# Side-chain substitutions in a nanobody against a nucleotide hydrolase

The target was putative 2'-deoxynucleoside 5'-phosphate N-hydrolase 1: MKIYFAGSIRGGRADAALYLEIIEFLKTFGEVLTEHIGDPNLTSAGKDGITDRFIHDRDLEWLLSADVLIAEVTTTSMGVGYEIGRAVADGKKVLCLFRPETEKIPSAMISGCADLRFVNYETVAELKNIITRFLAENFDL

The starting binder was a 115-residue nanobody: QLQLVESGGGLVQAGGSMRLSCAASRNADLIYMGWHRQAPGKQRELVAKIVLGVIVYADSVKGRFTISRDNTKNTVYLQMNSLKVEDTAVYYCAARIRGGFKFYWGQGTQVTVSS

Structure prediction before any mutation:
Amino acid sequence: MKIYFAGSIRGGRADAALYLEIIEFLKTFGEVLTEHIGDPNLTSAGKDGITDRFIHDRDLEWLLSADVLIAEVTTTSMGVGYEIGRAVADGKKVLCLFRPETEKIPSAMISGCADLRFVNYETVAELKNIITRFLAENFDL
Amino acid sequence: QLQLVESGGGLVQAGGSMRLSCAASRNADLIYMGWHRQAPGKQRELVAKIVLGVIVYADSVKGRFTISRDNTKNTVYLQMNSLKVEDTAVYYCAARIRGGFKFYWGQGTQVTVSS
């Protein structure tokens, strides 16, 4: 099983640590595709001419090759929203995870979408249980 | 070389109960243990599974069957109540090790529900 993970790249250190923990947990179930892979001290943009077109085409190719999208949507990201929209249009199983303890309100375009599962969580333990249930209900694993 | 050993199958009258057991041959980090069944002329189908403590049932058995697991013995159980003739099948134990792709299958045990 191939799992695409999406999360805001601009959410700060706390989100980066959370995202890495989610990615490691997802590896329990299969191959994880995400732009959060690799050394956090390195960027995918570099002197080899990596462009917006290359990043878009690579990430979209990863997304479309995946069986499932798992998205952390607490921190607003146009990029994550785009990926969710493309995955839903492709008929993929999509799980969106939102942490409501903040003053943040999720976008109605995401939380109101009937073609995805939107779930609130407060702790990492809850998050792992939600992911496990979603995958177990939708895949043979 | 993980081996799964099922027990508890047999003949039972409709409306009756039966309990299946499946033991793993060694202590392994099993993220998945579950039961599938195959009726004559049909494809193998999920009955119930436990994935990292999360339980999933097939709709056809909800409320009648209960899956449970003893992690200390790497053993999974299937309590089957209110059995119907349609539950007649070979029941297979299945398991998966953390990070692995491979499903391990038992040899199967026959469950026959007579009217």

Computation, not measurement, supplied every structure and every verdict on whether binding rose, fell or held. Numbering is sequential along each chain and follows no antibody scheme.

The site spanned two helical stretches of the target, one carrying F25, T28 and F29 and the other T132, R133 and A136, plus the tail from F139 to L141. The binder's CDR2 loop reached both helices and the tail, CDR1 touched target T28, and CDR3 met target T28 and L141.

## V56I

Binder V56, in CDR2, rested against target A136. With V56I, the modelled complex seemed more tightly bound, and this became the working design.

The longer isoleucine only grazed target R133, A136 and E137, while binder G99 gained a backbone-to-backbone hydrogen bond with target T28. The benefit may have come from a small shift in how the nanobody sat.

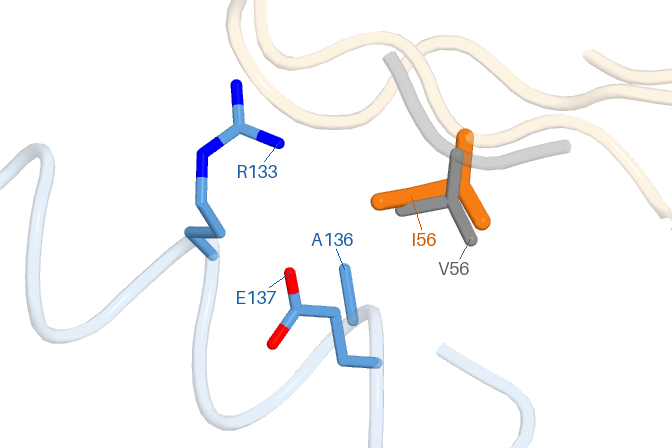
V56I, with the old side chain in gray, the new one in orange, and target R133, A136 and E137 in blue. In every panel, a dashed line is a polar contact in that particular model; the text counts only contacts that most of the models share.

## V54M

Binder V54, also in CDR2, lay against target T132 and R133. The predicted result of taking on methionine was a large loss of binding.

The variant could not be placed reliably on the target. A long side chain may not fit where compact valine met the helix.

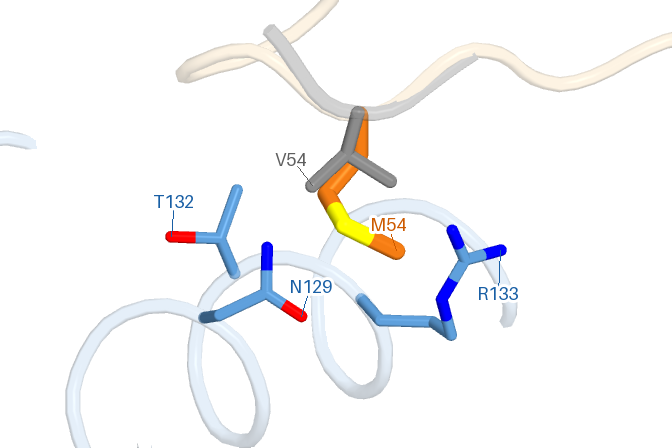
V54M overlaid on the earlier pose, with target N129, T132 and R133.

## R96Y

In the working design, binder R96 of CDR3 hydrogen-bonded to the backbone of target F29. The R96Y variant was predicted to engage the target far less strongly than the working design did.

No dependable pose emerged. Tyrosine probably could not reproduce the flexible reach of arginine's hydrogen-bond donors.

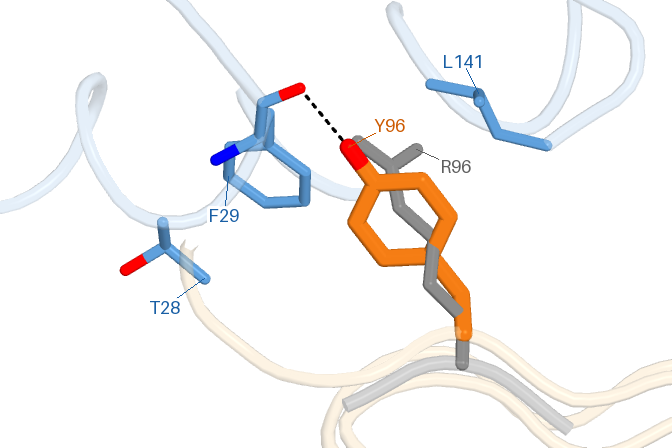
R96Y with target T28, F29 and L141.

## K49F

Binder K49, in CDR2, touched target A136 and hydrogen-bonded to the backbones of A136 and F139. The computed affinity with K49F trailed that of the working design by a wide margin.

The binding geometry was uncertain, but phenylalanine's side chain cannot donate hydrogen bonds, which likely mattered here.

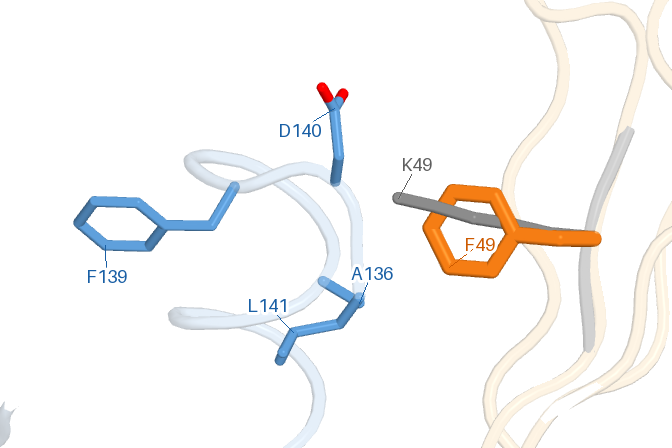
K49F overlaid on the earlier pose, with target A136, F139, D140 and L141.

## L52P

Binder L52, in CDR2, nestled against target F25 and F29. In predicted binding, L52P fell far short of the working design.

Its position on the target was unresolved. Proline may have covered the two aromatic rings poorly, distorted the loop, or both.

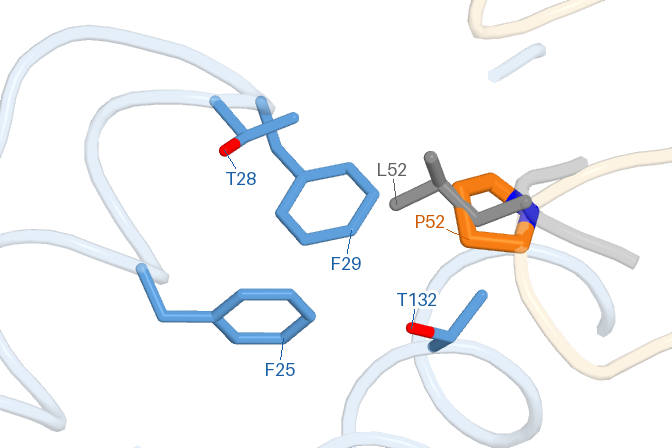
L52P overlaid on the earlier pose, with target F25, T28, F29 and T132.

## G99I

Binder G99, in CDR3, shared a backbone hydrogen bond with target T28. The G99I variant showed poorer predicted binding.

There was no trustworthy pose to inspect. Isoleucine branches close to the backbone and may have strained the loop.

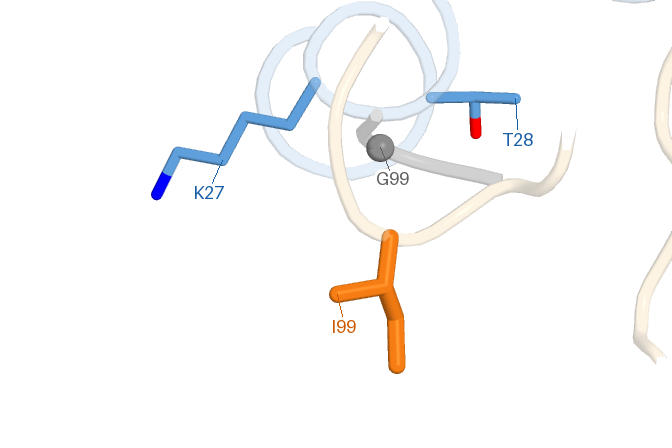
G99I overlaid on the earlier pose, with target K27 and T28.

## I56F

Binder I56 lightly brushed target R133, A136 and E137. With I56F, the modelled complex seemed much more loosely bound.

The new contacts could not be assigned with confidence. A space that accepted valine and isoleucine was perhaps too tight for a rigid ring.

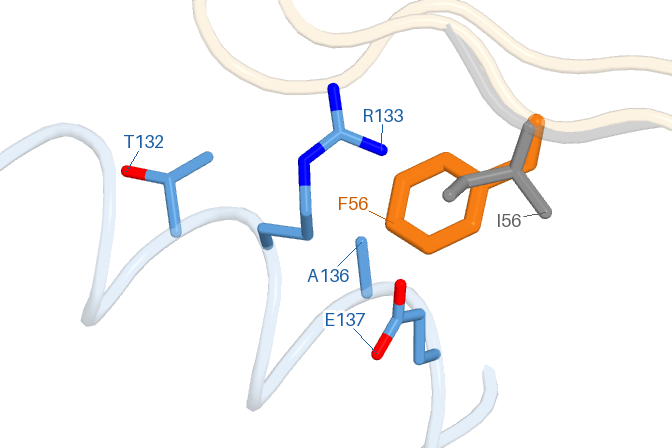
I56F overlaid on the earlier pose, with target T132, R133, A136 and E137.

## I31L

Binder I31, in CDR1, leaned on target T28. Swapping it for leucine was predicted to bring a loss of binding.

Leucine met target F29 instead, and binder R98 and G99 both lost their hydrogen bonds to target T28. Those indirect losses may explain the cost of merely moving a side-chain branch.

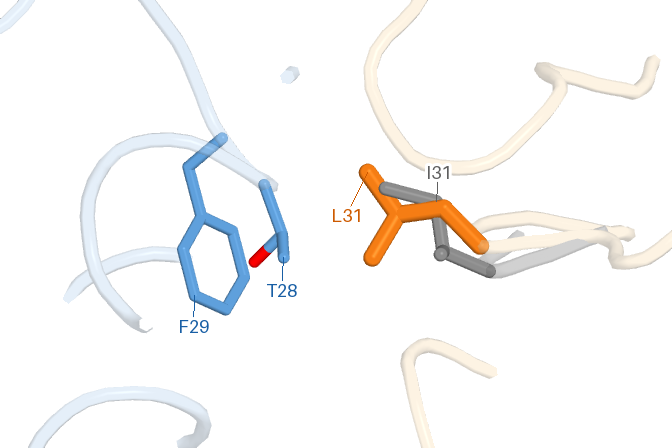
I31L with target T28 and F29.

## G99H

This design put histidine in place of binder G99, the backbone partner of target T28. The variant was predicted to engage the target about as strongly as the working design did, and it was not kept.

Histidine skimmed target K27 and T28 without the backbone bond, and binder R98 no longer packed against T28. Evidently neither glycine nor that bond was indispensable, so isoleucine's earlier trouble may have been its shape.

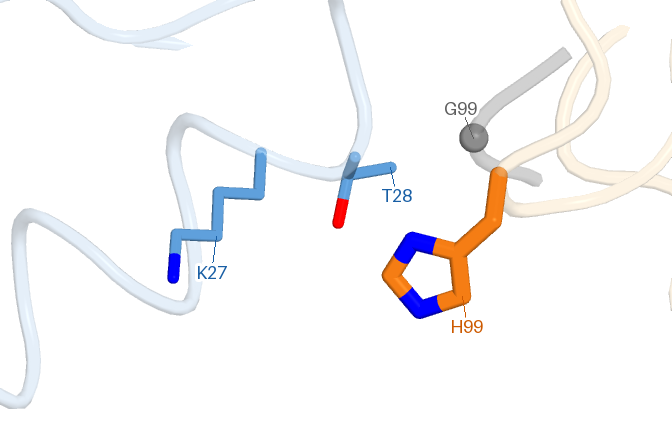
G99H with target K27 and T28.

## Y32W

Binder Y32, in CDR1, sat against target L141. The predicted affinity conferred by Y32W trailed that of the working design.

Tryptophan touched the same residue, so the contacts did not explain the drop. Extra bulk beside the target's tail is one possibility.

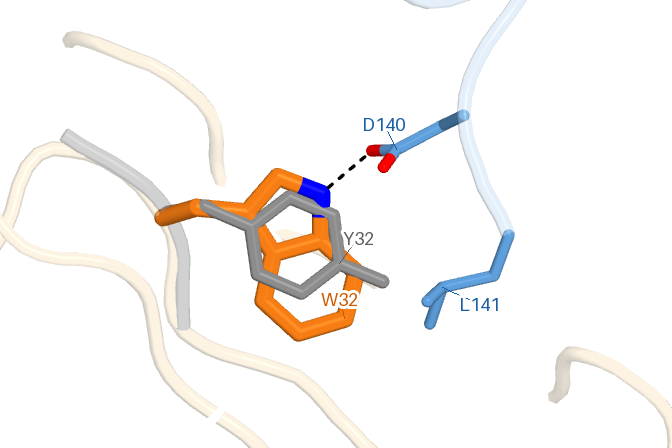
Y32W with target D140 and L141.

## L52K

Here lysine replaced binder L52, which contacted target F25 and F29. The variant's computed binding badly underperformed the working design.

No convincing arrangement was found. A charged group would suit this aromatic patch poorly, and both lysine and proline probably sacrificed leucine's hydrophobic fit.

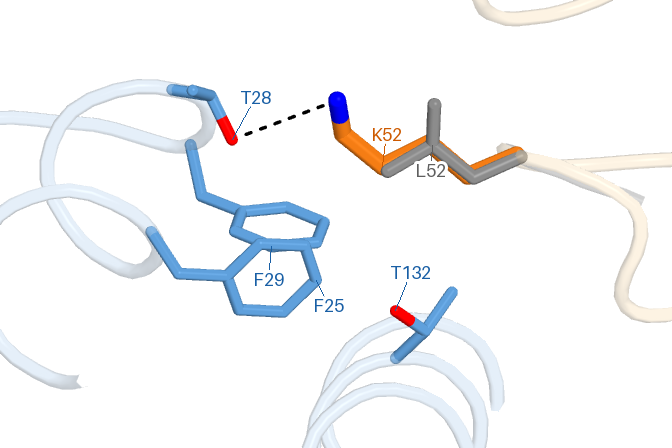
L52K with target F25, T28, F29 and T132.

## V54Y

Tyrosine replaced binder V54 at its contact with target T132 and R133. The V54Y variant showed far poorer predicted binding.

Its placement was unreliable, as methionine's had been. Together, the two results suggested little spare room against this helix.

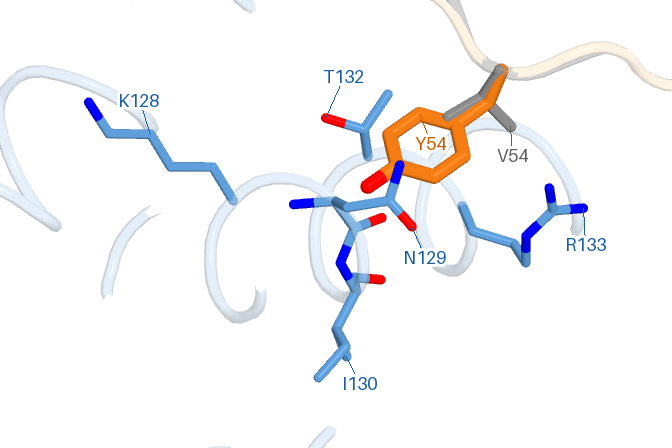
V54Y overlaid on the earlier pose, with target residues including N129, T132 and R133.

## F101G

Binder F101, in CDR3, pressed against target G30. With F101G, the modelled complex seemed much more tightly bound, and the substitution joined V56I in the working design.

Glycine made no consistent target contact, and binder R96 lost its hydrogen bond to the backbone of target F29. These contact changes did not explain the gain. Removing the ring may have let CDR3 settle with less strain.

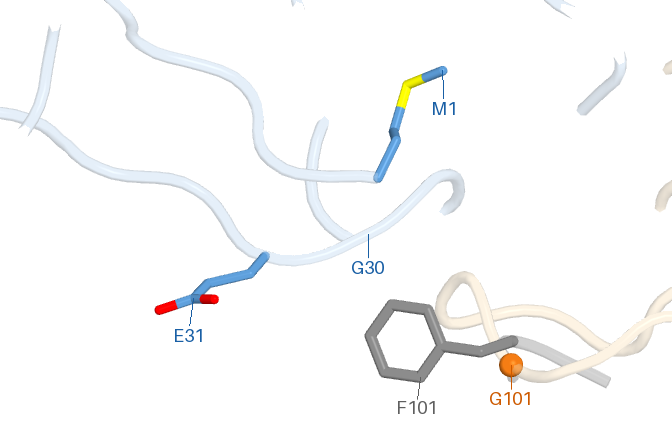
F101G with target M1, G30 and E31.

## Y32S

Binder Y32 still rested on target L141. The predicted result of changing it to serine was an improvement in binding, and Y32S was carried forward.

Serine scarcely reached L141. However, binder K49 gained a hydrogen bond to that residue's backbone, and binder R96, by then bonded to the L141 backbone, switched to that of target D140. A smaller side chain may have let the tail meet these donors more favorably, consistent with the loss seen for tryptophan.

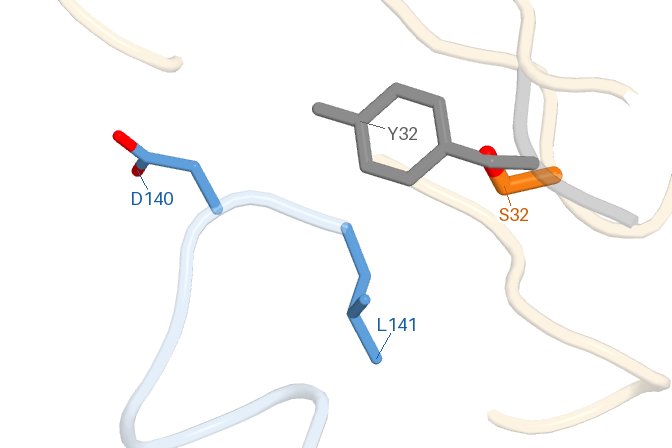
Y32S with target D140 and L141.

## I31L on the new background

Binder I31 now touched both target T28 and F29. This time, the I31L variant was predicted to engage the target about as strongly as the working design did, and isoleucine stayed.

Leucine kept only the F29 contact, and binder R98 again lost its hydrogen bond to target T28. Binder G99 did not lose its bond, which may have softened the effect.

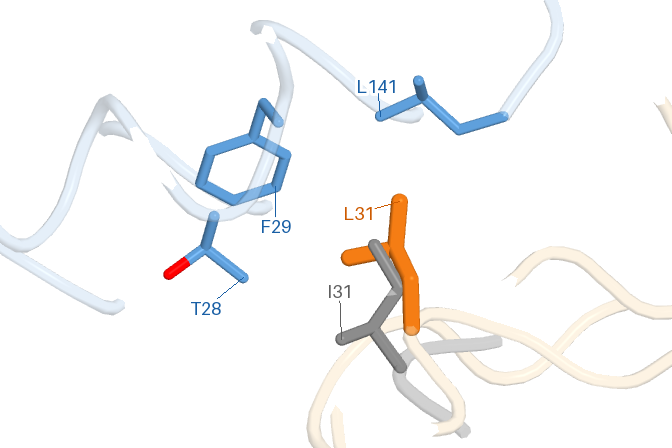
I31L with target T28, F29 and L141.

## G100L

Binder G100, in CDR3, made glancing contact with target M1, T28, F29 and G30. The computed affinity with G100L fell below that of the working design, so glycine remained.

Leucine found no lasting partner on the target. It may have restricted the loop while offering nothing in return.

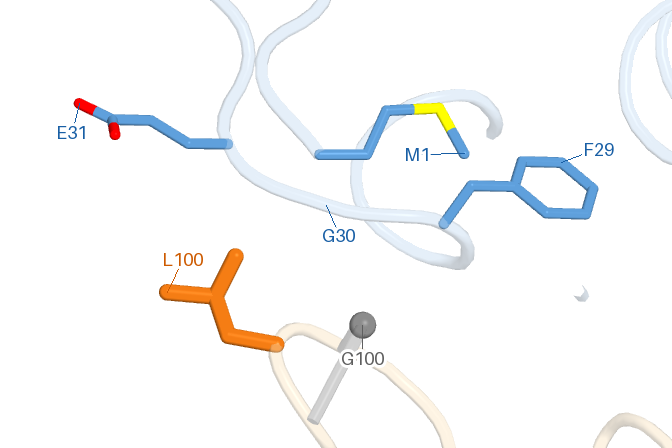
G100L with target M1, F29, G30 and E31.

## V56I, F101G and Y32S together

The best design carried these three substitutions, had a confidently modelled interface, and was predicted to bind far better than the starting nanobody: QLQLVESGGGLVQAGGSMRLSCAASRNADLISMGWHRQAPGKQRELVAKIVLGVIIYADSVKGRFTISRDNTKNTVYLQMNSLKVEDTAVYYCAARIRGGGKFYWGQGTQVTVSS

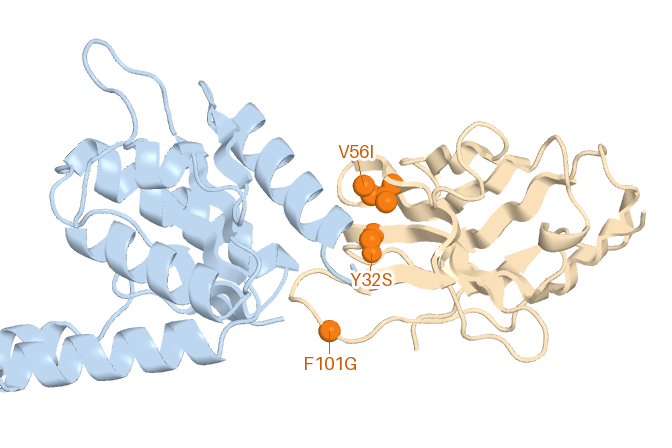
The whole final complex, with the target in pale blue, the binder in pale orange, and the substitutions Y32S, V56I and F101G as orange spheres.

## What this target wants from a binder

The predictions favor modestly sized hydrophobic side chains against the helices: binder L52 on target F25 and F29, binder V54 on target T132 and R133, and binder I56 on target A136. Binder I31 covered target T28 and F29, where leucine at best tied.

They also favor long hydrogen-bond donors facing the target's backbone, with binder K49 reaching target A136, F139 and L141, and binder R96 reaching target D140. Binder R98 and G99 bonded to target T28, while binder V51 and F103 lay against target L141, although R98, V51 and F103 were never varied.

Around those contacts, the predictions favor small binder residues: serine at 32 and glycine at 100 and 101. They argue against long or aromatic side chains at 54, proline or lysine at 52, isoleucine at 99, and the aromatics tried at 49, 56 and 96. At positions 32 and 101, trimming a ring improved predicted binding even though that ring already touched the target.